Side-chain edits at the interface of a minibinder with peptide deformylase

The target is peptide deformylase from Wigglesworthia glossinidia brevipalpis.

Target sequence: MSVLSILNYPNKKLRKIASNISLIDSEIKSLIKNMLETMYFNEGIGLAATQVDVHKRIIVIDISKNKNKPLILINPVFINKCGAQTFEEGCLSIPKKTAFVNRSKKVKIKAINCLGEEFLLKSKGLLATCIQHEMDHLIGKLFIDYIKPLKN

Starting binder sequence: MKIKENGKLFSYLDAYIVEKLENGEYEQSLKFKDKKKAEKFLKYLLEKYSDVEYGLEPISDGAIVSIKSKISHEDIRKLLDELFNQ

Co-folded model of the target and the binder:
């Protein structure tokens, strides 16, 4: 397992749209392990593959205090979003800025796990904010866009 | 994603972004839902502080107030609370 390099704003590669994964092979499983290591090394609670220059729809999250409950989301899609909440967000790709952004309070998603099994996930609070933050990365959206929408 | 601390976005803001610069100044952007509230905040800020670089950019539903100064995020939040949340 190795710590990957994280792309930093304003690197244009952060704006690329990630593609779905059709096959979860040994390379994808290795990537997920490296993404988790990278996230933990940088004291993050979430990381998208876009941030490590892999333009595939993969997110890793761990909001647990002991950093021992990883959540892997492959090909995630929103099913439902409701409510509003705010957290003070940082981004591993934007180390100098923090943001307070309105996010949905509750989200329901569909995703695939490392075994290729589809699952539904209902979330609220910090987890719901983290999912929305990381899913923005998969479409090239950064939290700075909530002040000034994409200009190009 | 990283999380810093508990924080709340005031109901009259759509977003609030903060950057601490190396020279000890802060760059802060506040996206107000209502242009009148943005104007009121900026007027109140300038009554309390000098040496503030600022801008107000109207948008379709509100305004963006941009601030570059020594005033911290915490102090800006206090001003917002004083002005709007008595």
């Amino acid at each position: 397992m190795s710590v990957l390099s994280i792309l930093n704003y304003p690197n244009k590669k952060l704006r690329k749209i990630a593609s779905n994964i059709s096959l979860i092979d040994s390379e994808i499983k290795s990537l997920i392990k490296n993404m988790l290591e990278t996230m933990y090394f940088n004291e993050g609670i979430g990381l998208a593959a876009t941030q490590v220059d892999v333009h595939k729809r993969i997110i890793v999250i761990d909001i647990s205090k002991n950093k021992n409950k990883p959540l892997i989301l492959i090909n995630p899609v929103f099913i439902n979003k409701c409510g509003a909440q705010t957290f003070e967000e940082g981004c591993l790709s934007i180390p100098k800025k923090t943001a307070f952004v309105n996010r949905s309070k509750k989200v329901k998603i569909k995703a695939i796990n490392c075994l290729g099994e589809e699952f539904l996930l209902k979330s609220k609070g910090l987890l719901a904010t983290c999912i929305q933050h990381e899913m923005d990365h998969l479409i090239g959206k950064l939290f700075i866009d909530y002040i000034k929408p994409l200009k190009n | 994603m990283k999380i810093k601390e508990n924080g709340k976005l005031f109901s009259y803001l759509d977003a609030y972004i903060v950057e601490k610069l190396e020279n000890g100044e802060y760059e802060q952007s506040l996206k107000f839902k209502d242009k009148k509230k943005a104007e009121k905040f900026l007027k109140y800020l300038l009554e309390k502080y000098s040496d503030v670089e600022y801008g107000l950019e109207p948008i379709s539903d509100g305004a963006i107030v941009s601030i570059k100064s020594k005033i911290s995020h915490e102090d800006i939040r206090k001003l917002l609370d004083e002005l709007f949340n008595q």

All structures here are computed, and every effect on binding is a prediction drawn from them that no experiment has checked.

(1) The first edit to the starting binder is Lys31Trp, in strand 3, where lysine hydrogen-bonds to the backbone of target Tyr146 and rests against Ile147. The modelled interface deteriorates sharply, and the starting design remains the template, the best design so far and the basis for the next trial. No reliable binding arrangement emerges. A rigid indole probably cannot reproduce the reach and hydrogen bonding of the flexible amine.

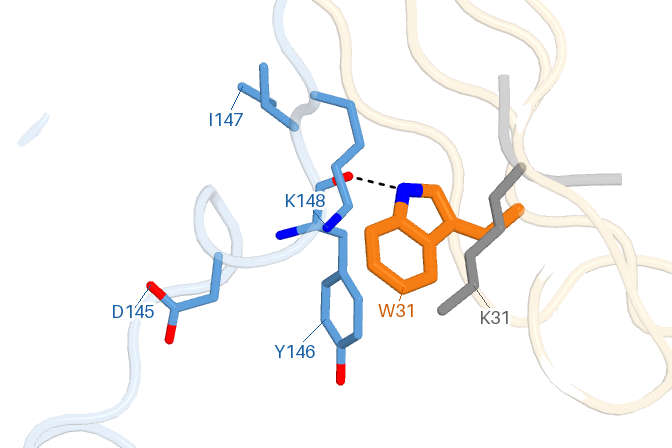
Binder edit Lys31Trp, with the old side chain gray, the new one orange and target Asp145, Tyr146, Ile147 and Lys148 blue. Dashes in these pictures mark polar contacts in a single prediction; a bond that most other predictions lack is treated as absent in the text.

(2) Glu5Lys and Tyr16Val are made together. Binder Glu5, in strand 1, grazes target Glu88, while binder Tyr16, in strand 2, lies against target Phe100 and pairs with its backbone. The modelled interface improves, and both edits enter the template. The new residues keep those contacts; binder Lys31 gains a hydrogen bond to the backbone of target Ile147, and binder Ile17 leaves target Ile144. Valine's preference for strands or a positive charge near Glu88 could be responsible.

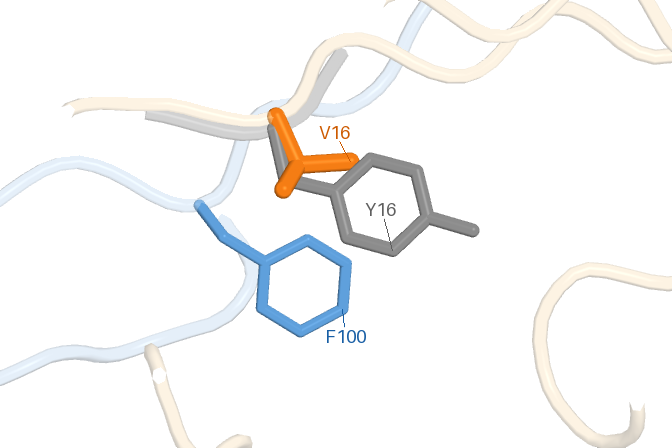
Binder edit Tyr16Val beside target Phe100.

(3) Phe10Tyr alters a binder loop residue with no lasting target contact, and Val16Tyr restores tyrosine beside target Phe100. The modelled interface deteriorates, so neither is kept. Tyr10 stays unengaged and Tyr16 makes the same contacts as valine, while binder Ile17 shifts from target Phe143 to Ile144. This suggests that valine suits position 16 better, although the loop edit may contribute.

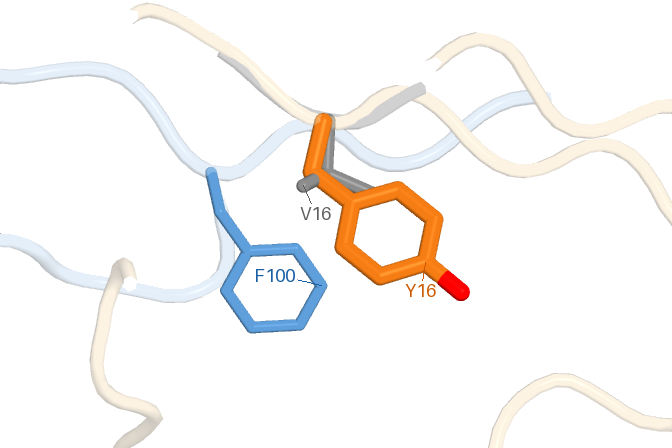
Binder edit Val16Tyr beside target Phe100.

(4) Met1Gln is paired with Ile17Glu. Binder Met1 nestles among target Ile45, Glu89, Thr129, Cys130 and His133, its backbone hydrogen-bonded to Ile45, Gly46 and Glu134. Binder Ile17, in strand 2, touches target Lys97, Ala99, Phe143 and Ile147. A large deterioration of the modelled interface follows, and the template stands. The binder cannot be placed with confidence. Both edits put polar groups where hydrophobic ones were packed, which is probably costly, but their effects cannot be separated.

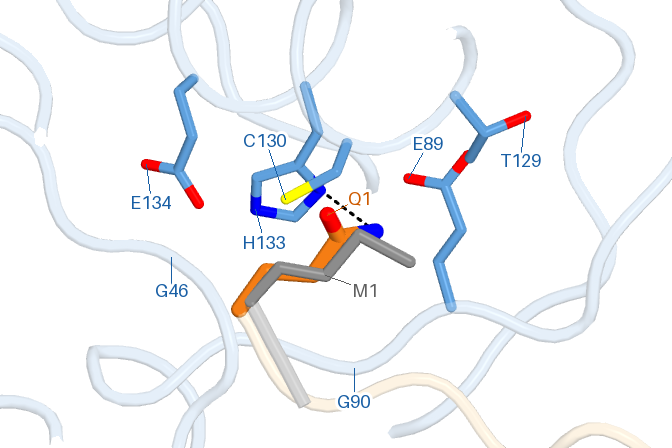
Binder edit Met1Gln among target Gly46, Glu89, Cys130, His133 and Glu134.

(5) Asn6Gln lengthens a binder loop residue that has no consistent partner on the target. This edit improves the modelled interface and is carried forward. Gln6 lies against target Phe87, presumably because the extra methylene supplies the reach. Binder Ile3 also moves from target Phe87 and Leu126 to Glu88, Gly90 and Thr98, and binder Lys4 loses its backbone pairing with Glu88.

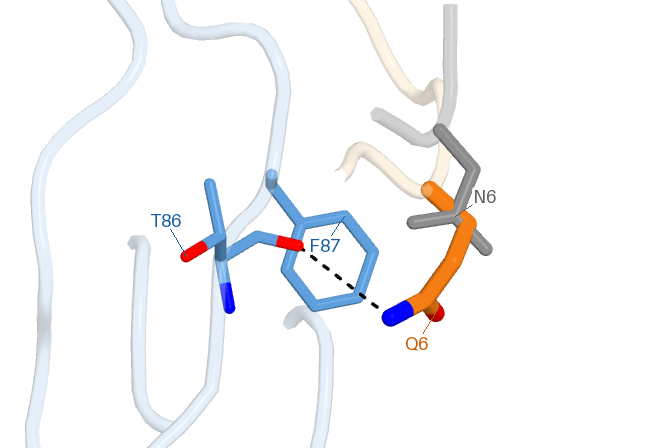
Binder edit Asn6Gln near target Thr86 and Phe87.

(6) Val18Phe enlarges a strand 2 residue whose backbone pairs with target Thr98. The modelled interface deteriorates, and valine stays. Phe18 keeps the pairing and adds packing against target Thr98 and Phe100. Binder Lys4 regains its bond to target Glu88, but binder Ile3 loses target Glu88, Gly90 and Thr98. The ring may compete with Ile3 for space, so added contact need not be a net gain.

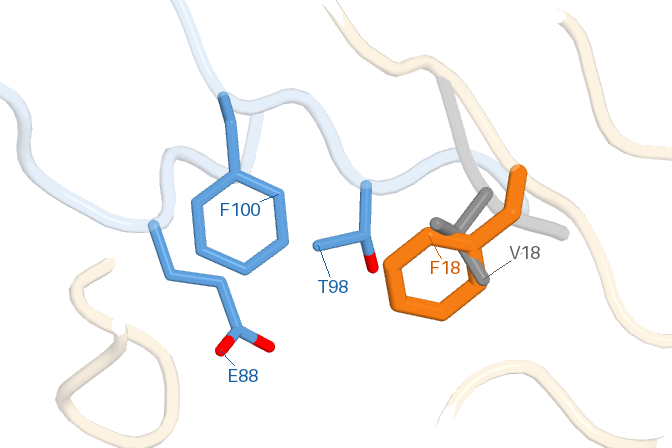
Binder edit Val18Phe with target Glu88, Thr98 and Phe100.

(7) Met1His replaces the binder's terminal methionine, in the pocket that includes target Ile45, Cys130 and His133. The result is a deterioration of the modelled interface, and the edit is dropped. His1 retains methionine's contacts and also presses on target Gly46, while binder Lys4 loses target Leu126. A polar, rigid ring probably suits this pocket less well than a flexible thioether.

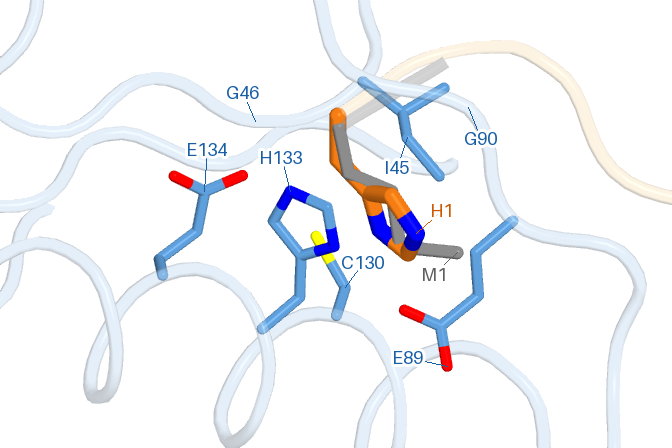
Binder edit Met1His among target Ile45, Gly46, Cys130 and His133.

(8) Ile3Phe and Ile64Tyr introduce aromatic rings. Binder Ile3, in strand 1, touches target Glu88, Gly90 and Thr98; binder Ile64, in strand 5, touches target Ile147 and Lys148. The modelled interface deteriorates markedly, leaving the template unchanged. Phe3 turns to target Ile45, Phe87 and Leu126, and binder Lys4 moves from Ile45 and Leu126 to Glu88 and Thr98. Tyr64 keeps its partners, but binder Lys31 loses its hydrogen bond to target Tyr146. Either ring may crowd its surroundings.

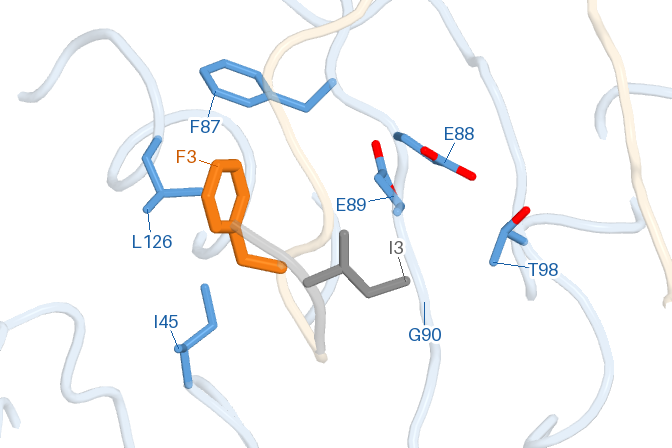
Binder edit Ile3Phe with target Ile45, Phe87, Glu88, Thr98 and Leu126.

(9) Ile3Val shortens the binder side chain lying against target Glu88, Gly90 and Thr98, and Ile71Leu changes a loop residue without persistent target contact. The modelled interface improves, and the pair joins the template. Val3 settles against target Ile45, Phe87 and Leu126, while Leu71 remains unengaged. Binder Lys4 leaves Ile45 and Leu126 to pair with the Glu88 backbone, and binder Lys2 bonds to the backbone of target Asn42, although binder Glu22 loses a salt bridge to target Lys96. Valine may fit this hydrophobic patch more easily than larger residues, but its effect is not isolated.

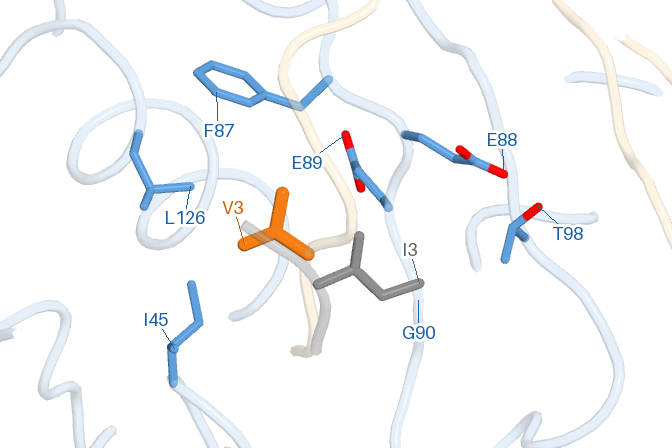
Binder edit Ile3Val with target Ile45, Phe87, Glu88, Thr98 and Leu126.

(10) Gln6Arg places a charge on the binder loop residue that leans on target Phe87. The modelled interface is essentially unchanged, and the template keeps glutamine. Arg6 contacts the same ring, suggesting that length matters more here than charge.

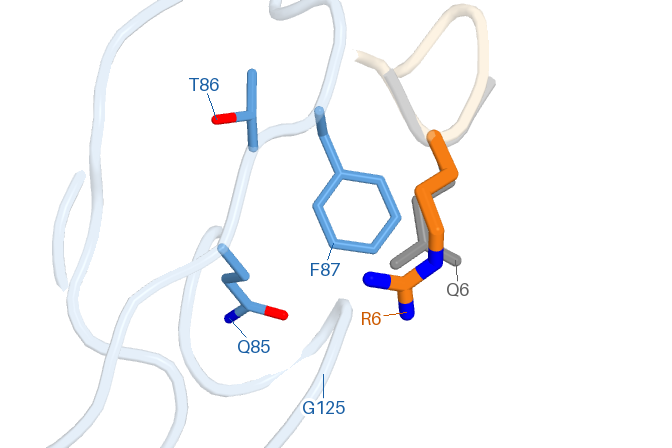
Binder edit Gln6Arg near target Gln85, Thr86, Phe87 and Gly125.

(11) Met1Glu changes the binder residue enclosed by target Ile45, Glu89, Thr129, Cys130 and His133. The modelled interface deteriorates, and methionine is retained. Glu1 preserves the backbone bonds and gains a hydrogen bond to His133, but loses Thr129 and brings its negative charge close to Glu89. Binder Lys2 also stops packing against target Gly90. Repulsion and the cost of burying a carboxylate probably outweigh the new bond.

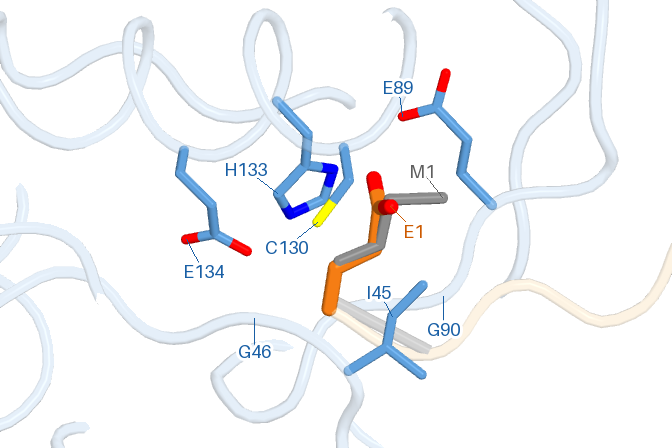
Binder edit Met1Glu among target Ile45, Glu89, Cys130 and His133.

(12) Lys31Leu replaces the binder lysine that touches target Ile147 and hydrogen-bonds to the backbone of Tyr146 and Ile147. With this edit the modelled interface deteriorates greatly, so lysine stays. Leu31 still touches Ile147, but its side chain cannot donate hydrogen bonds. Taken with the tryptophan result, this implies that those bonds are lysine's main contribution.

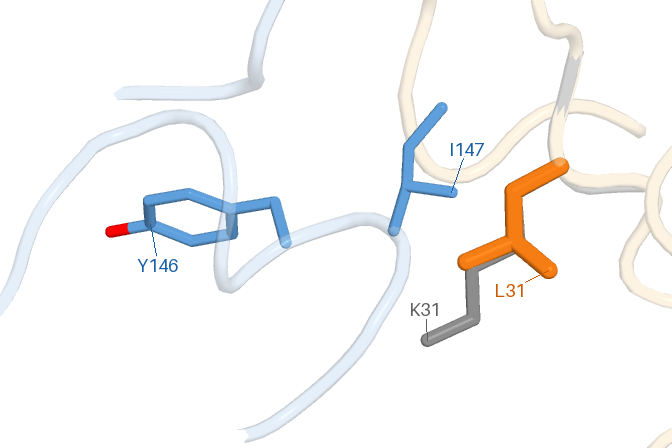
Binder edit Lys31Leu beside target Tyr146 and Ile147.

(13) Gly7Ala accompanies Val16Tyr. Binder Gly7, in a loop, pairs with the backbone of target Thr86, and binder Val16 with that of target Phe100. The modelled interface deteriorates, and both edits are discarded. The pairings persist, Ala7 adds contact with target Phe87 and Phe100, and binder Ile17 reaches target Ile144. These contacts do not explain the loss; the tyrosine or reduced loop flexibility might.

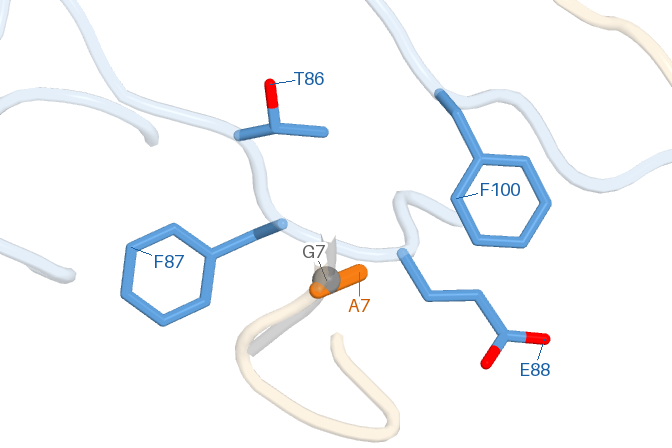
Binder edit Gly7Ala with target Thr86, Phe87, Glu88 and Phe100.

(14) Leu13Lys alters a binder loop residue that brushes target Asn102, and Val18Thr alters the backbone partner of target Thr98. The deterioration of the modelled interface is large, and the template stands. Both positions keep their contacts, but binder Leu9 slides from target Thr86, Phe100 and Val101 to Ala84 and Gln85, and the backbone of binder Phe10 bonds to Asn102. Either polar replacement may reshape the loop and draw Leu9 off its hydrophobic seat.

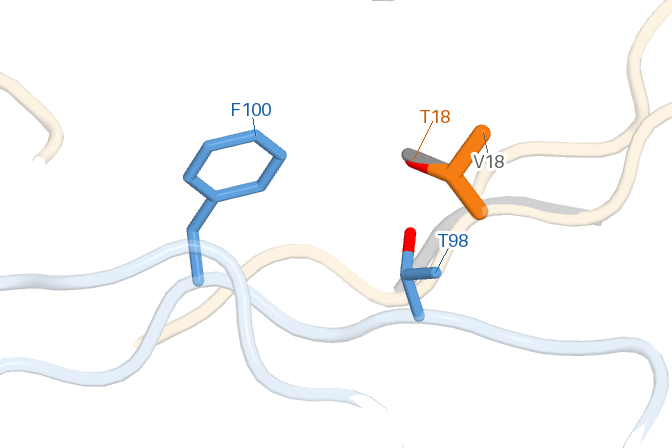
Binder edit Val18Thr beside target Thr98 and Phe100.

(15) Glu19Asp shortens a strand 2 residue that lies along target Lys96 and Lys97 and forms a salt bridge with the latter. The modelled interface deteriorates, so glutamate remains. Asp19 holds the bridge but loses Lys96, which now pairs with binder Glu22, and binder Val18 gains contact with target Phe100. The longer side chain probably spans the lysines better.

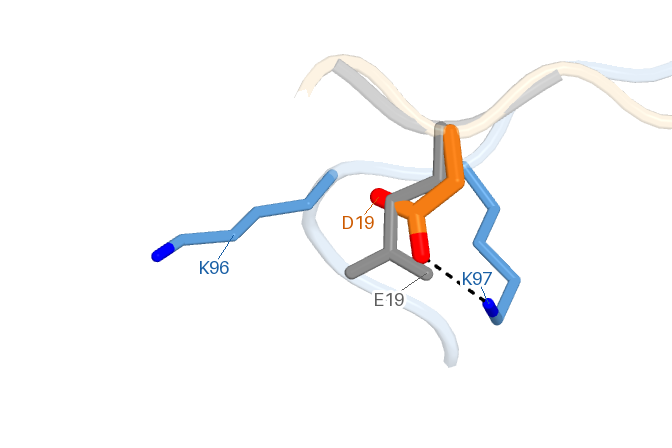
Binder edit Glu19Asp beside target Lys96 and Lys97.

(16) Val16Tyr, next to target Phe100, is combined with Ile64Trp, where isoleucine meets target Ile147 and Lys148. The modelled interface deteriorates severely, and neither edit is adopted. The predicted complex is too uncertain for contacts to be read. Bulk at position 64 may be poorly tolerated, as trial 8 also suggests, although that position is never edited alone.

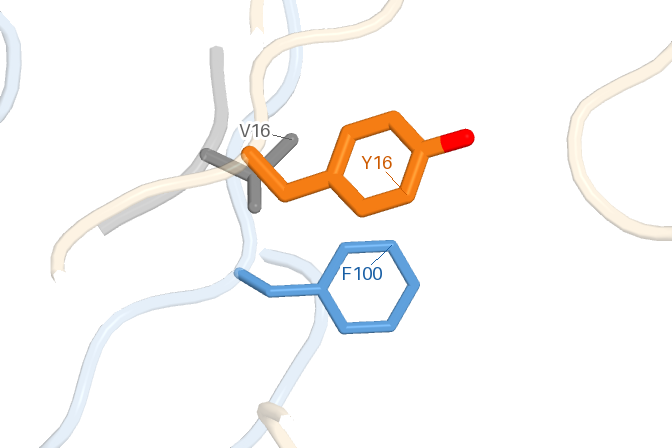
Binder edit Val16Tyr with target Phe100.

The best design is the template from trial 9, carrying Ile3Val, Glu5Lys, Asn6Gln, Tyr16Val and Ile71Leu. Its modelled interface is confidently predicted and greatly improved over the start.

Final binder sequence: MKVKKQGKLFSYLDAVIVEKLENGEYEQSLKFKDKKKAEKFLKYLLEKYSDVEYGLEPISDGAIVSIKSKLSHEDIRKLLDELFNQ

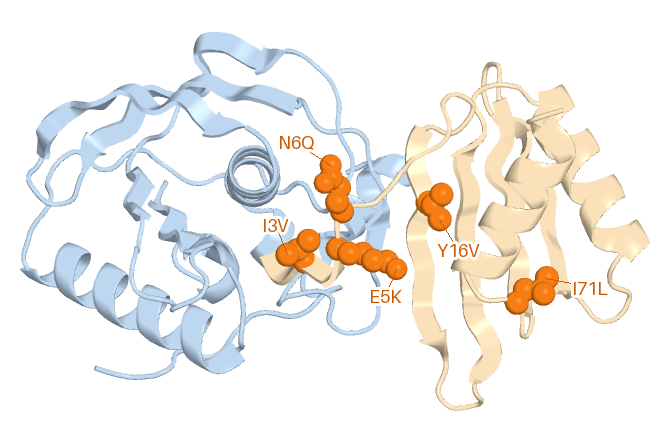
The final complex, with the target pale blue, the binder pale orange and side chains that differ from the start as orange spheres.

The predictions favor a binder whose first two strands pair with the target backbone, at Ile45, Gly46, Glu88 and Gly90 for strand 1 and at Thr98 and Phe100 for strand 2. Binder position 1 does best with flexible, hydrophobic methionine in the pocket by target Cys130 and His133. Compact valines are favored at binder positions 3, 16 and 18, though the evidence for 3 and 16 comes from paired edits. The best model also keeps hydrophobic binder Leu9 against target Phe100 and Val101, and binder Ile17 against target Phe143 and Ile147.

Among the binder's polar residues, the predictions favor a side chain at position 6 long enough to reach target Phe87, glutamate at 19 beside target Lys96 and Lys97, and lysine at 31 to bond with the target backbone at Tyr146 and Ile147. They disfavor polar or acidic residues at position 1, hydrophobic replacements at 31, a shorter acid at 19 and an aromatic ring at 18, with less certain evidence against rings at 3, 16 and 64.